# Learning a Strand-and-Arginine Surface, One Swap at a Time

A tryptophan sits on a strand at the heart of this site, with leucines nearby, and a short walk away two arginines flank a glutamate. A binder here has to satisfy grease and charge side by side. The target is a polyketide cyclase / dehydrase and lipid transport protein from Arthrobacter, possibly one domain of it. The binder is a nanobody, which reaches its target mainly through three loops, CDR1 to CDR3.

Nothing here was measured: the structures are computed, and the effect of each swap was inferred from how a structure prediction model scored the interface.

Target sequence: MLTETREWRCTSSARDVWRVIDAYGSSGIATPGGRGKSYWCIESVEPGKSLLLRAGHLRQGRLWLELSLADLGGECVCRQRVIFLPHHDRSARFHWARLLPFRRSVLRGVGERLNRSVHTPTERRP

Starting binder: EVQLVESGGGVVQPGGSLRLSCAASGSTGDFYDMAWYRQAPGKQRELVALILDTGSTISADSVKGRFTISRVNAKDTVYLQMNSLRPEDTALYYCYMKVFGKPSPKNYWGQGTLVTVSS

Here is the predicted structure of the unmutated complex.
């Protein structure tokens, strides 16, 4: 399992940030090859806490995007995770590296949308 | 350092049930994912079920509706409830943990517990 994680500290409450996430859902999230929102399916939702999206068919493995919130009272941390399960361990890092332009685009685009919808300083974590 | 200890494997008839458990000991940090993998003879290791630090779960298509992963955070323990077991589920089952932290995430594997489904 290969992952990449970004975090944003939001000056708005988890409830307010969740309204932004819920209102947009998977809409406007970048896809491999730029095919639009029909590529992402909802895998699960925990209202006010997390949204897990599954990518459509990918030959090299399975791919998810998770958006989650940690409540800090009046503020929150928003986290994005890209999760890749390769079909074959031997080629896993090669396919993960080939996804780098996509991973950067998704993480940047979702992070910017949240920043535009709520007042936040941006914080990144490895 | 984290150590993972699996238990609950054994021999069961087709259609039977087993519950695997995995206890984590040592410094687990604040954020971790847990999973069960399995490896049958002559096959590569495959994901069975994954539970994310958020509590969200992902299962292999071959086990959906039959296997359920769960976690008790206060005990750093993950379970795999296996129902409607089939001969094809015979494998060595491994507990896996991914711990987030600097400078990089750390991955831990258990020793494995054997599940045999046979008449």
């Amino acid at each position: 399992m290969l992952t990449e994680t970004r975090e944003w500290r939001c000056t708005s409450s988890a409830r307010d940030v969740w309204r932004v996430i819920d209102a947009y859902g998977s809409s406007g999230i970048a896809t491999p090859g730029g095919r639009g929102k029909s590529y992402w399916c909802i895998e699960s939702v925990e209202p006010g806490k997390s949204l897990l999206l599954r990518a459509g068919h990918l030959r090299q493995g399975r791919l998810w995007l998770e958006l989650s919130l940690a409540d800090l009272g009046g503020e929150c941390v928003c986290r994005q995770r890209v999760i890749f399960l390769p079909h074959h361990d031997r080629s896993a890092r090669f396919h993960w590296a080939r996804l780098l332009p996509f991973r950067r685009s998704v993480l940047r685009g979702v992070g910017e949308r949240l920043n535009r919808s709520v007042h936040t300083p941006t914080e990144r974590r490895p | 350092e984290v150590q993972l200890v699996e238990s609950g494997g054994g021999v069961v008839q087709p259609g039977g049930s087993l519950r695997l458990s995995c206890a984590a000991s040592g410094s687990t940090g604040d954020f971790y994912d847990m999973a069960w993998y399995r490896q049958a003879p002559g096959k590569q290791r495959e994901l069975v079920a994954l539970i994310l630090d958020t509590g969200s779960t992902i299962s292999a298509d071959s086990v959906k509706g039959r296997f359920t992963i769960s976690r008790v955070n206060a005990k750093d323990t993950v379970y795999l409830q296996m129902n409607s077991l089939r001969p094809e589920d015979t494998a060595l089952y491994y507990c896996y943990m991914k711990v987030f932290g600097k400078p990089s995430p750390k991955n831990y594997w258990g020793q494995g517990t054997l599940v045999t489904v046979s008449s």

In the starting model, the binder's Ile58 packed against the target's Leu52 and Trp64, while its Asp53 paired with the target's Arg79 and Arg81. Each candidate below was built on the parent, meaning the best design so far.

## 1. Ser56Met + Asn107Asp

Ser56, in CDR2, made only slight contact with the target's Ser44, Ser50, Leu52 and Glu66. Asn107, in CDR3, had no steady contact. The pair is predicted to be beneficial, and this candidate became the parent. Met56 packed against Ser44, Val45, Ser50 and Leu52, while Asp107 still touched nothing steadily. The longer, greasier side chain probably helped, though the two swaps were not separated.

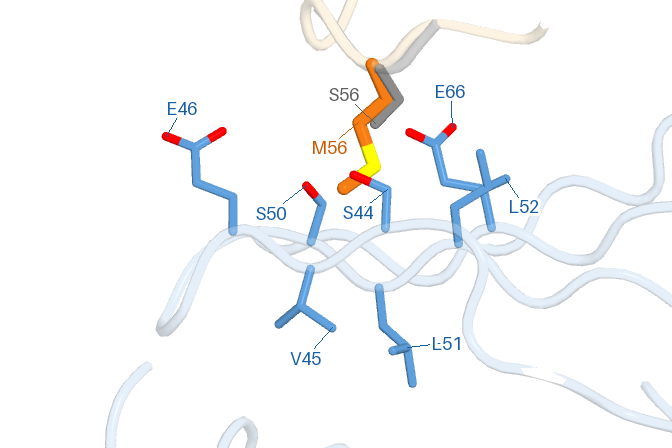
Ser56Met in close-up, with the old side chain in gray, the new one in orange and target residues Ser44, Val45, Ser50, Leu52 and Glu66 among those in blue. Only one of the repeated predictions is pictured each time, with dashes for its possible hydrogen bonds; the description keeps to bonds found in a majority of the models.

## 2. Leu52Phe + Thr57Ser

Both positions are in CDR2. The binder's Leu52 packed on the target's Ile83, and Thr57 grazed the target's Leu52. This candidate scores far below the parent, which stayed in place. The model could not settle on a way for it to bind, so there are no new contacts to read. Phenylalanine's extra bulk may be hard to fit beside Ile83, but Thr57Ser could share the blame.

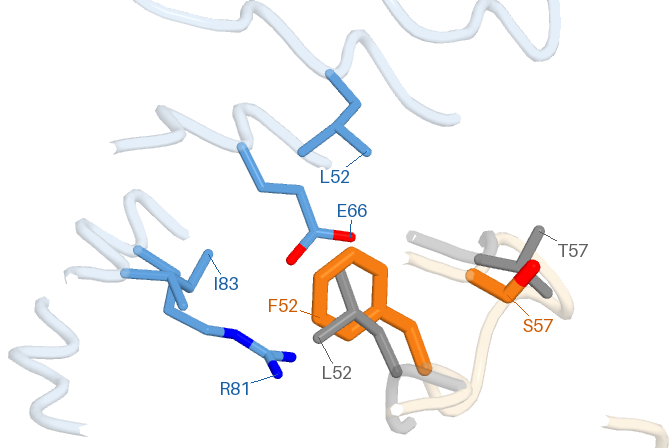
Leu52Phe and Thr57Ser in close-up, with target residues Leu52, Glu66, Arg81 and Ile83.

## 3. Ile58Leu

Ile58, in CDR2, packed on the target's Leu52 and Trp64. Leucine has the same atoms in a different branching pattern. On its own, this swap is predicted to be strongly deleterious, and the parent was kept. No trustworthy binding arrangement emerged. Since greasiness barely changed, side-chain shape is the likelier issue.

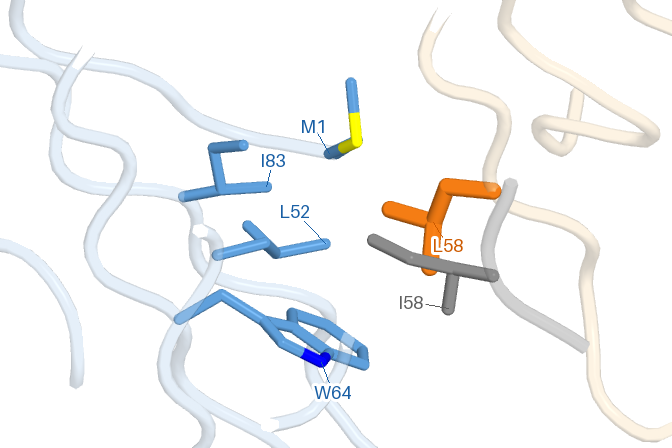
Ile58Leu in close-up, with target residues Met1, Leu52, Trp64 and Ile83.

## 4. Phe31Lys + Met56Tyr

Phe31, in CDR1, packed on the target's Arg79 and Arg81. Met56 lay across Ser44, Val45, Ser50 and Leu52. Predicted binding is much weaker with both swaps, so the parent stood. The placement was too uncertain to give contacts. Tyrosine is bulkier and more rigid than methionine, which may suit this patch poorly, but the lysine's share is unknown.

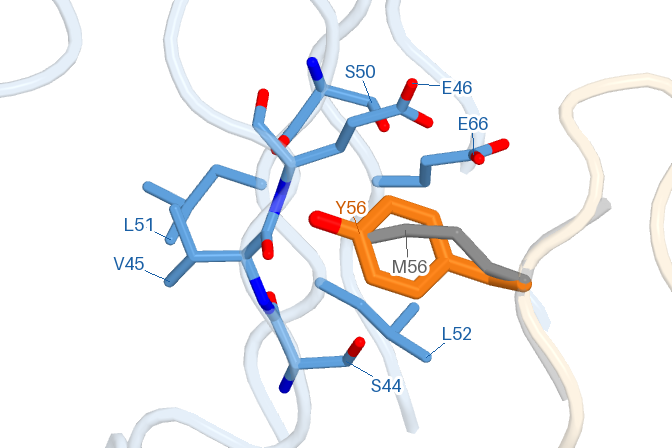
Met56Tyr in close-up, laid onto the earlier design's pose, with target residues Ser44, Val45, Ser50, Leu52 and Glu66.

## 5. Met56Val + Lys98Glu + Phe100Arg

Met56 covered the same four target residues as before. In CDR3, Lys98 packed on the target's Met1 and Thr3, and Phe100 on Arg81. The triple swap is expected to hurt badly, and the parent was retained. Val56 kept only Leu52, Glu98 packed on Met1 and hydrogen-bonded to Thr3, and Arg100 packed on Thr5 close to Arg79. Lost coverage at 56 and repulsion between arginines are both plausible causes.

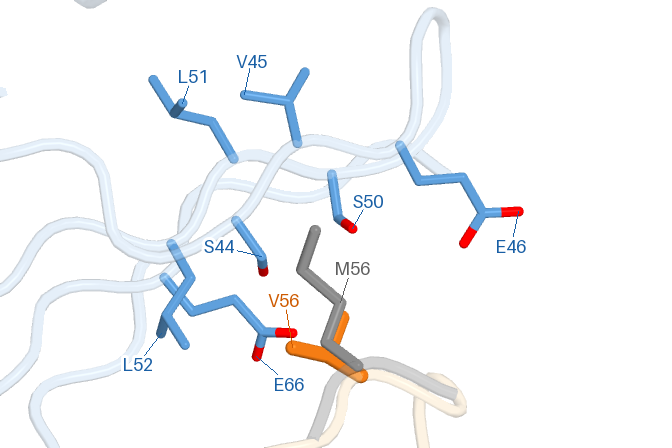
Met56Val in close-up, with target residues Ser44, Val45, Ser50, Leu52 and Glu66.

## 6. Phe31Tyr + Ile58Thr

Phe31 packed on Arg79 and Arg81 of the target, and Ile58 on Leu52 and Trp64. This candidate scores below the parent, by a clear but less drastic margin, and was not carried forward. Tyr31 only grazed Arg79. Thr58 packed on Trp64 and Glu43, with a hydrogen bond to Glu43, but lost Leu52. The new polar contact probably did not repay the lost greasy one.

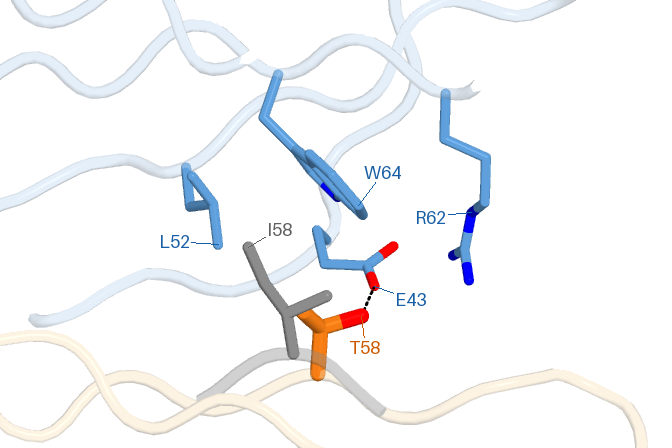
Ile58Thr in close-up, with target residues Glu43, Leu52, Arg62 and Trp64.

## 7. Leu50Arg + Ser59Met

Leu50, in CDR2, packed on the target's Met1, while nearby Ser59 just brushed Arg62. The modelled interaction gets far weaker with both swaps, and the parent remained. Arg50 formed a salt bridge with Glu66 but sat near the like-charged Arg81, and Met59 found no steady contact. The whole binder shifted, and Ile58 lost the target's Leu52. One new salt bridge seems not to have covered those costs.

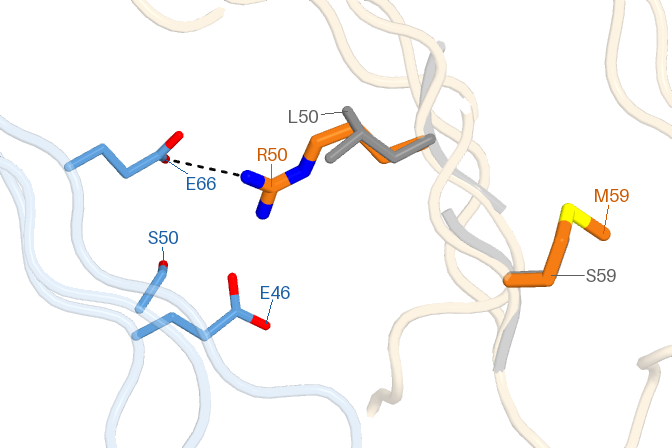
Leu50Arg and Ser59Met in close-up, with the old binder laid onto the new pose and target residues Glu46, Ser50 and Glu66.

## 8. Phe31Trp + Thr57Asp

Phe31 still packed on the target's arginine pair, and Thr57 still grazed Leu52. Together the swaps are predicted to be severely deleterious, leaving the parent unchanged. The model offered no dependable pose. A larger ring at 31 and a new negative charge at 57 are both suspects, and nothing here separates them.

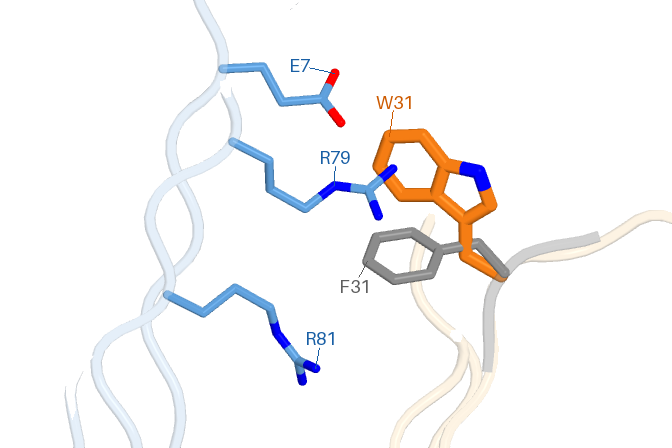
Phe31Trp in close-up, laid onto the earlier design's pose, with target residues Glu7, Arg79 and Arg81.

## 9. Asp33Phe + Ile58Val

Asp33, in CDR1, made a salt bridge with the target's Arg81, and Ile58 packed on Leu52 and Trp64. This candidate falls far below the parent in score, so it was set aside. Its pose was unresolved. Phenylalanine cannot replace the lost negative charge, a likely cost, while valine also shortens the side chain at 58.

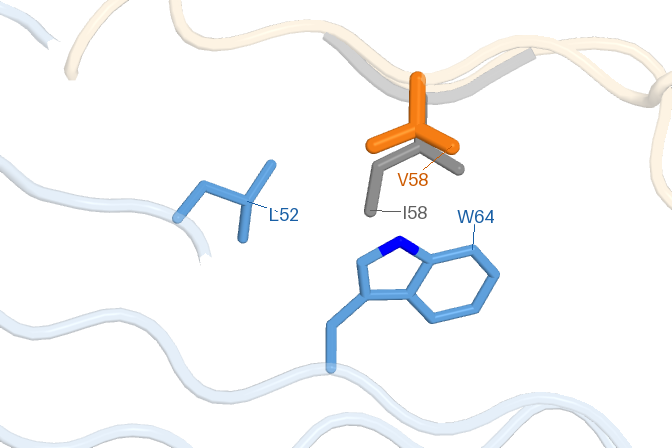
Ile58Val in close-up, laid onto the earlier design's pose, with target residues Leu52 and Trp64.

## 10. Phe31His + Leu52Trp + Ser59Thr

Phe31 packed on Arg79 and Arg81, the binder's Leu52 on Ile83, and Ser59 made slight contact with Arg62. Predicted binding is far weaker for the triple swap, and the parent held. Again there was no reliable pose. Tryptophan is much larger than leucine, so crowding near Ile83 is a reasonable guess, but only a guess with three changes at once.

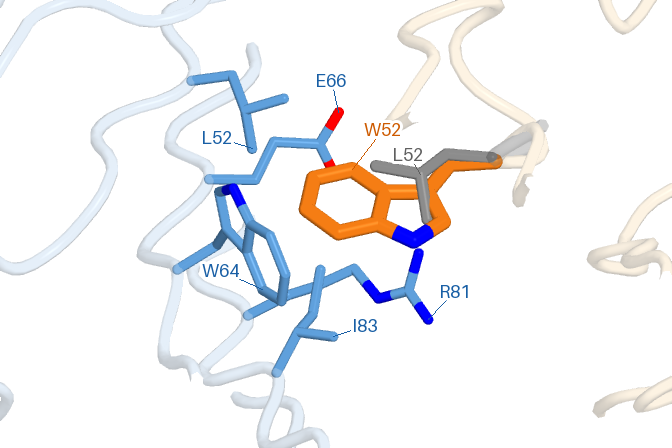
Leu52Trp in close-up, laid onto the earlier design's pose, with target residues Leu52, Trp64, Glu66, Arg81 and Ile83.

## 11. Thr57Ile

Thr57 did little more than graze the target's Leu52. Swapped alone, it is predicted to be beneficial, and the candidate became the new parent. Yet Ile57 made no steady contact with the target, so the contacts do not explain the gain.

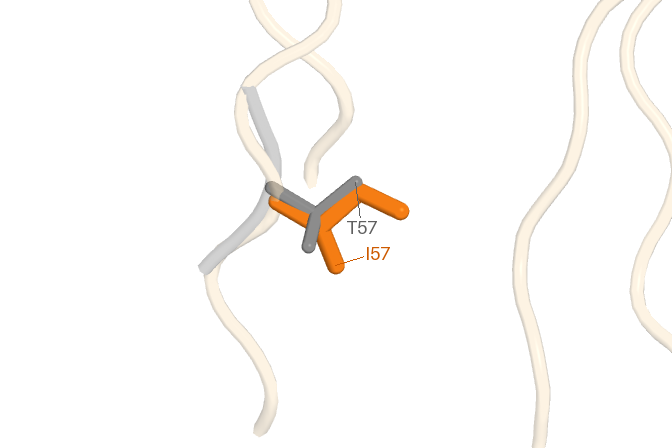
Thr57Ile in close-up, with no target residue close enough to be drawn.

## 12. Phe31Tyr + Asp53Ser + Tyr96Ile

Phe31 packed on the target's arginine pair, Asp53 in CDR2 lightly touched Arg79, and Tyr96 in CDR3 packed on Met1. The combination is expected to hurt greatly, and the parent was kept. No pose could be trusted. Losing Asp53's negative charge near the arginines may matter, but three swaps blur the cause.

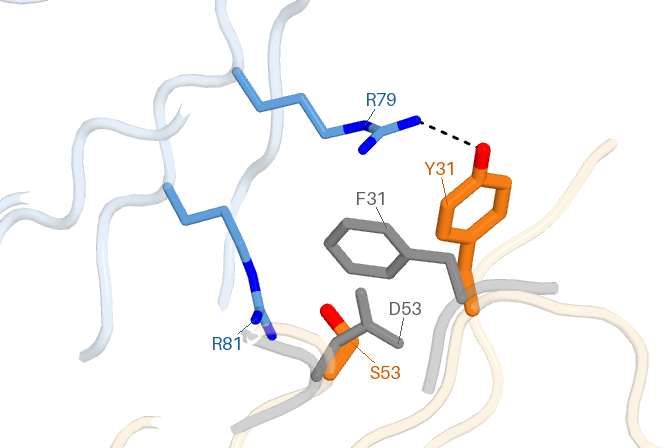
Phe31Tyr and Asp53Ser in close-up, with target residues Arg79 and Arg81.

## 13. Leu50Ile + Met56Leu

Leu50 packed on Met1, and Met56 now spanned the target's Ser44 to Glu46 and Ser50 to Leu52. The modelled interaction gets much weaker, so the parent stayed. Ile50 kept Met1, but Leu56 reached only Leu52 and Trp64. The pose also shifted, and the binder's Arg45 lost its salt bridge with Asp89. Leucine's shorter chain probably covers less of the patch.

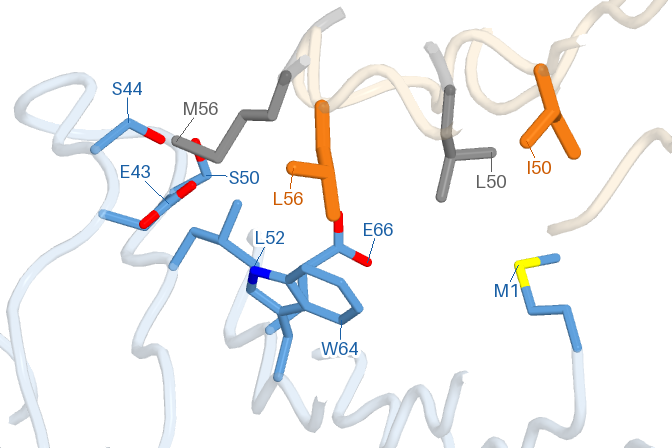
Met56Leu and Leu50Ile in close-up, with target residues Met1, Glu43, Ser44, Ser50, Leu52, Trp64 and Glu66.

## 14. Asp33Asn + Tyr96Arg

Asp33 packed on Met1 and paired with Arg81; Tyr96 also packed on Met1. This candidate scores far below the parent and went no further. The model gave no firm pose. Asparagine is close in size to aspartate but uncharged, so losing the salt bridge is one likely cost. Arginine at 96 may be another.

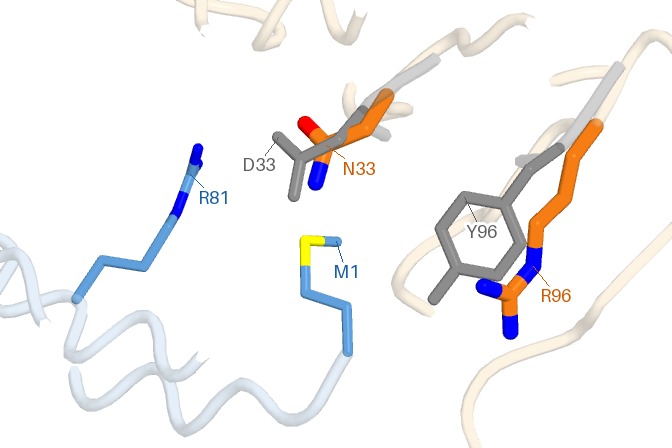
Asp33Asn and Tyr96Arg in close-up, with target residues Met1 and Arg81.

## 15. Phe31Tyr + Asp33Met + Ile58Leu

Phe31 packed on Arg79 and Arg81, Asp33 touched Met1 and paired with Arg81, and Ile58 filled the space by Leu52 and Trp64. All three swaps together are predicted to be highly deleterious, and the parent survived. No pose was resolved. Ile58Leu had already looked costly alone, so it probably contributed here.

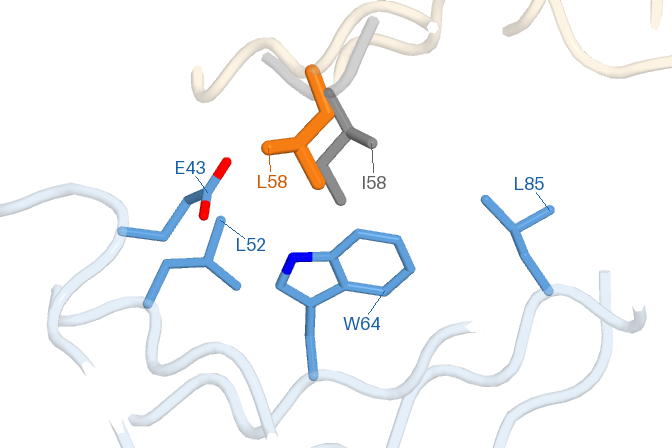
Ile58Leu in close-up, laid onto the earlier design's pose, with target residues Glu43, Leu52, Trp64 and Leu85.

## 16. Asp53Asn + Ile58Val + Lys98His

Asp53 lightly touched Arg79, and Ile58 packed on Leu52 and Trp64. Lys98 packed on Met1 and Thr3 and hydrogen-bonded to Met1's backbone. Predicted binding is far weaker, so the parent was unchanged. Asn53 lost steady contact and Val58 kept only Trp64, while His98 still packed on both residues and hydrogen-bonded to Thr3. The smaller valine probably leaves Leu52 less well covered.

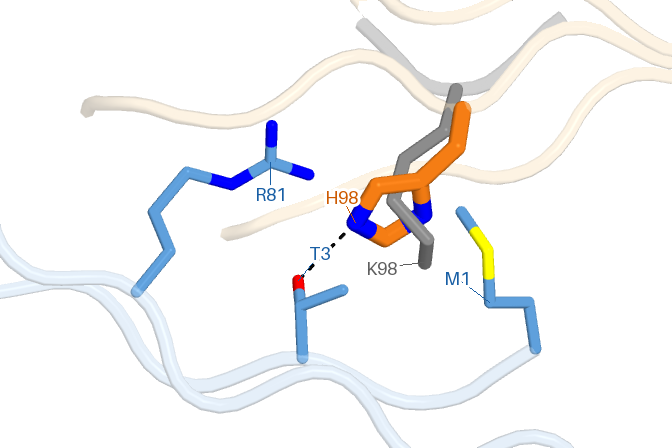
Lys98His in close-up, with target residues Met1, Thr3 and Arg81.

## 17. Asp30Gly + Phe31Lys + Phe100Tyr

Asp30, in CDR1, had no steady contact. Phe31 packed on Arg79 and Arg81, and Phe100 on Arg81. The triple swap scores above the parent and replaced it. Gly30 touched nothing steadily, and Lys31 sat near the like-charged Arg79. Tyr100 packed on both Thr3 and Arg81, and Asp53 regained its salt bridge with Arg81, though Asp33 lost its own. Tyrosine's ring plus a polar group may suit this mixed spot, but the gain belongs to the set.

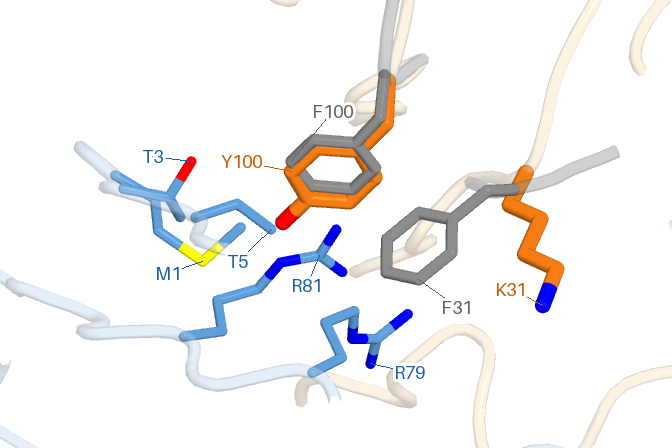
Phe100Tyr and Phe31Lys in close-up, with target residues Met1, Thr3, Thr5, Arg79 and Arg81.

## The best design

That last candidate is the overall best, and it is predicted to bind far more strongly than the starting design. It carries Asp30Gly, Phe31Lys, Ser56Met, Thr57Ile, Phe100Tyr and Asn107Asp.

Final binder: EVQLVESGGGVVQPGGSLRLSCAASGSTGGKYDMAWYRQAPGKQRELVALILDTGMIISADSVKGRFTISRVNAKDTVYLQMNSLRPEDTALYYCYMKVYGKPSPKDYWGQGTLVTVSS

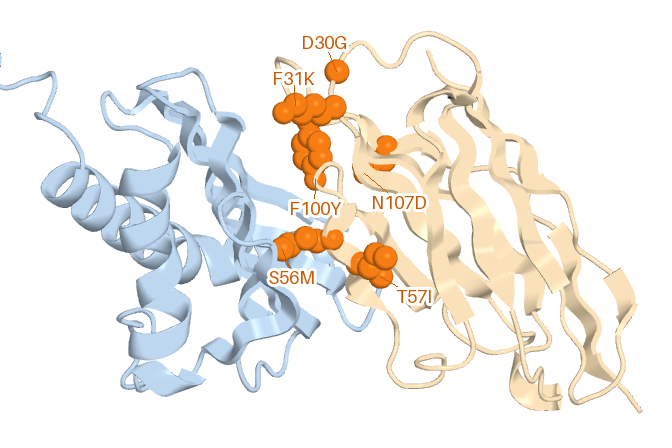
The whole final complex, with the target in pale blue, the binder in pale orange and the side chains that differ from the start as orange spheres.

## What this target wants from a binder

The predictions favor a greasy CDR2 that fits closely. Position 58 gives the clearest lesson: isoleucine suits the target's Leu52 and Trp64, leucine alone was costly, and valine and threonine appeared only in losing combinations. At 56, a long, flexible methionine is favored over tyrosine, valine or leucine, though always with other swaps present. Leucine at 50 and 52 looks worth keeping, with bulky rings at 52 a risk. Isoleucine at 57 helped by itself, for reasons the contacts do not show.

Near Arg79 and Arg81, the predictions favor negative charge at 53 and 33; every replacement tried there lost, but never alone. Position 100 seems to want an aromatic ring, with arginine a poor prospect. Tyr96 and Lys98, which meet the target's Met1, are also best left alone on this evidence. Position 31 stays open: lysine appeared in both a losing and a winning set, so its neighbors may decide its value.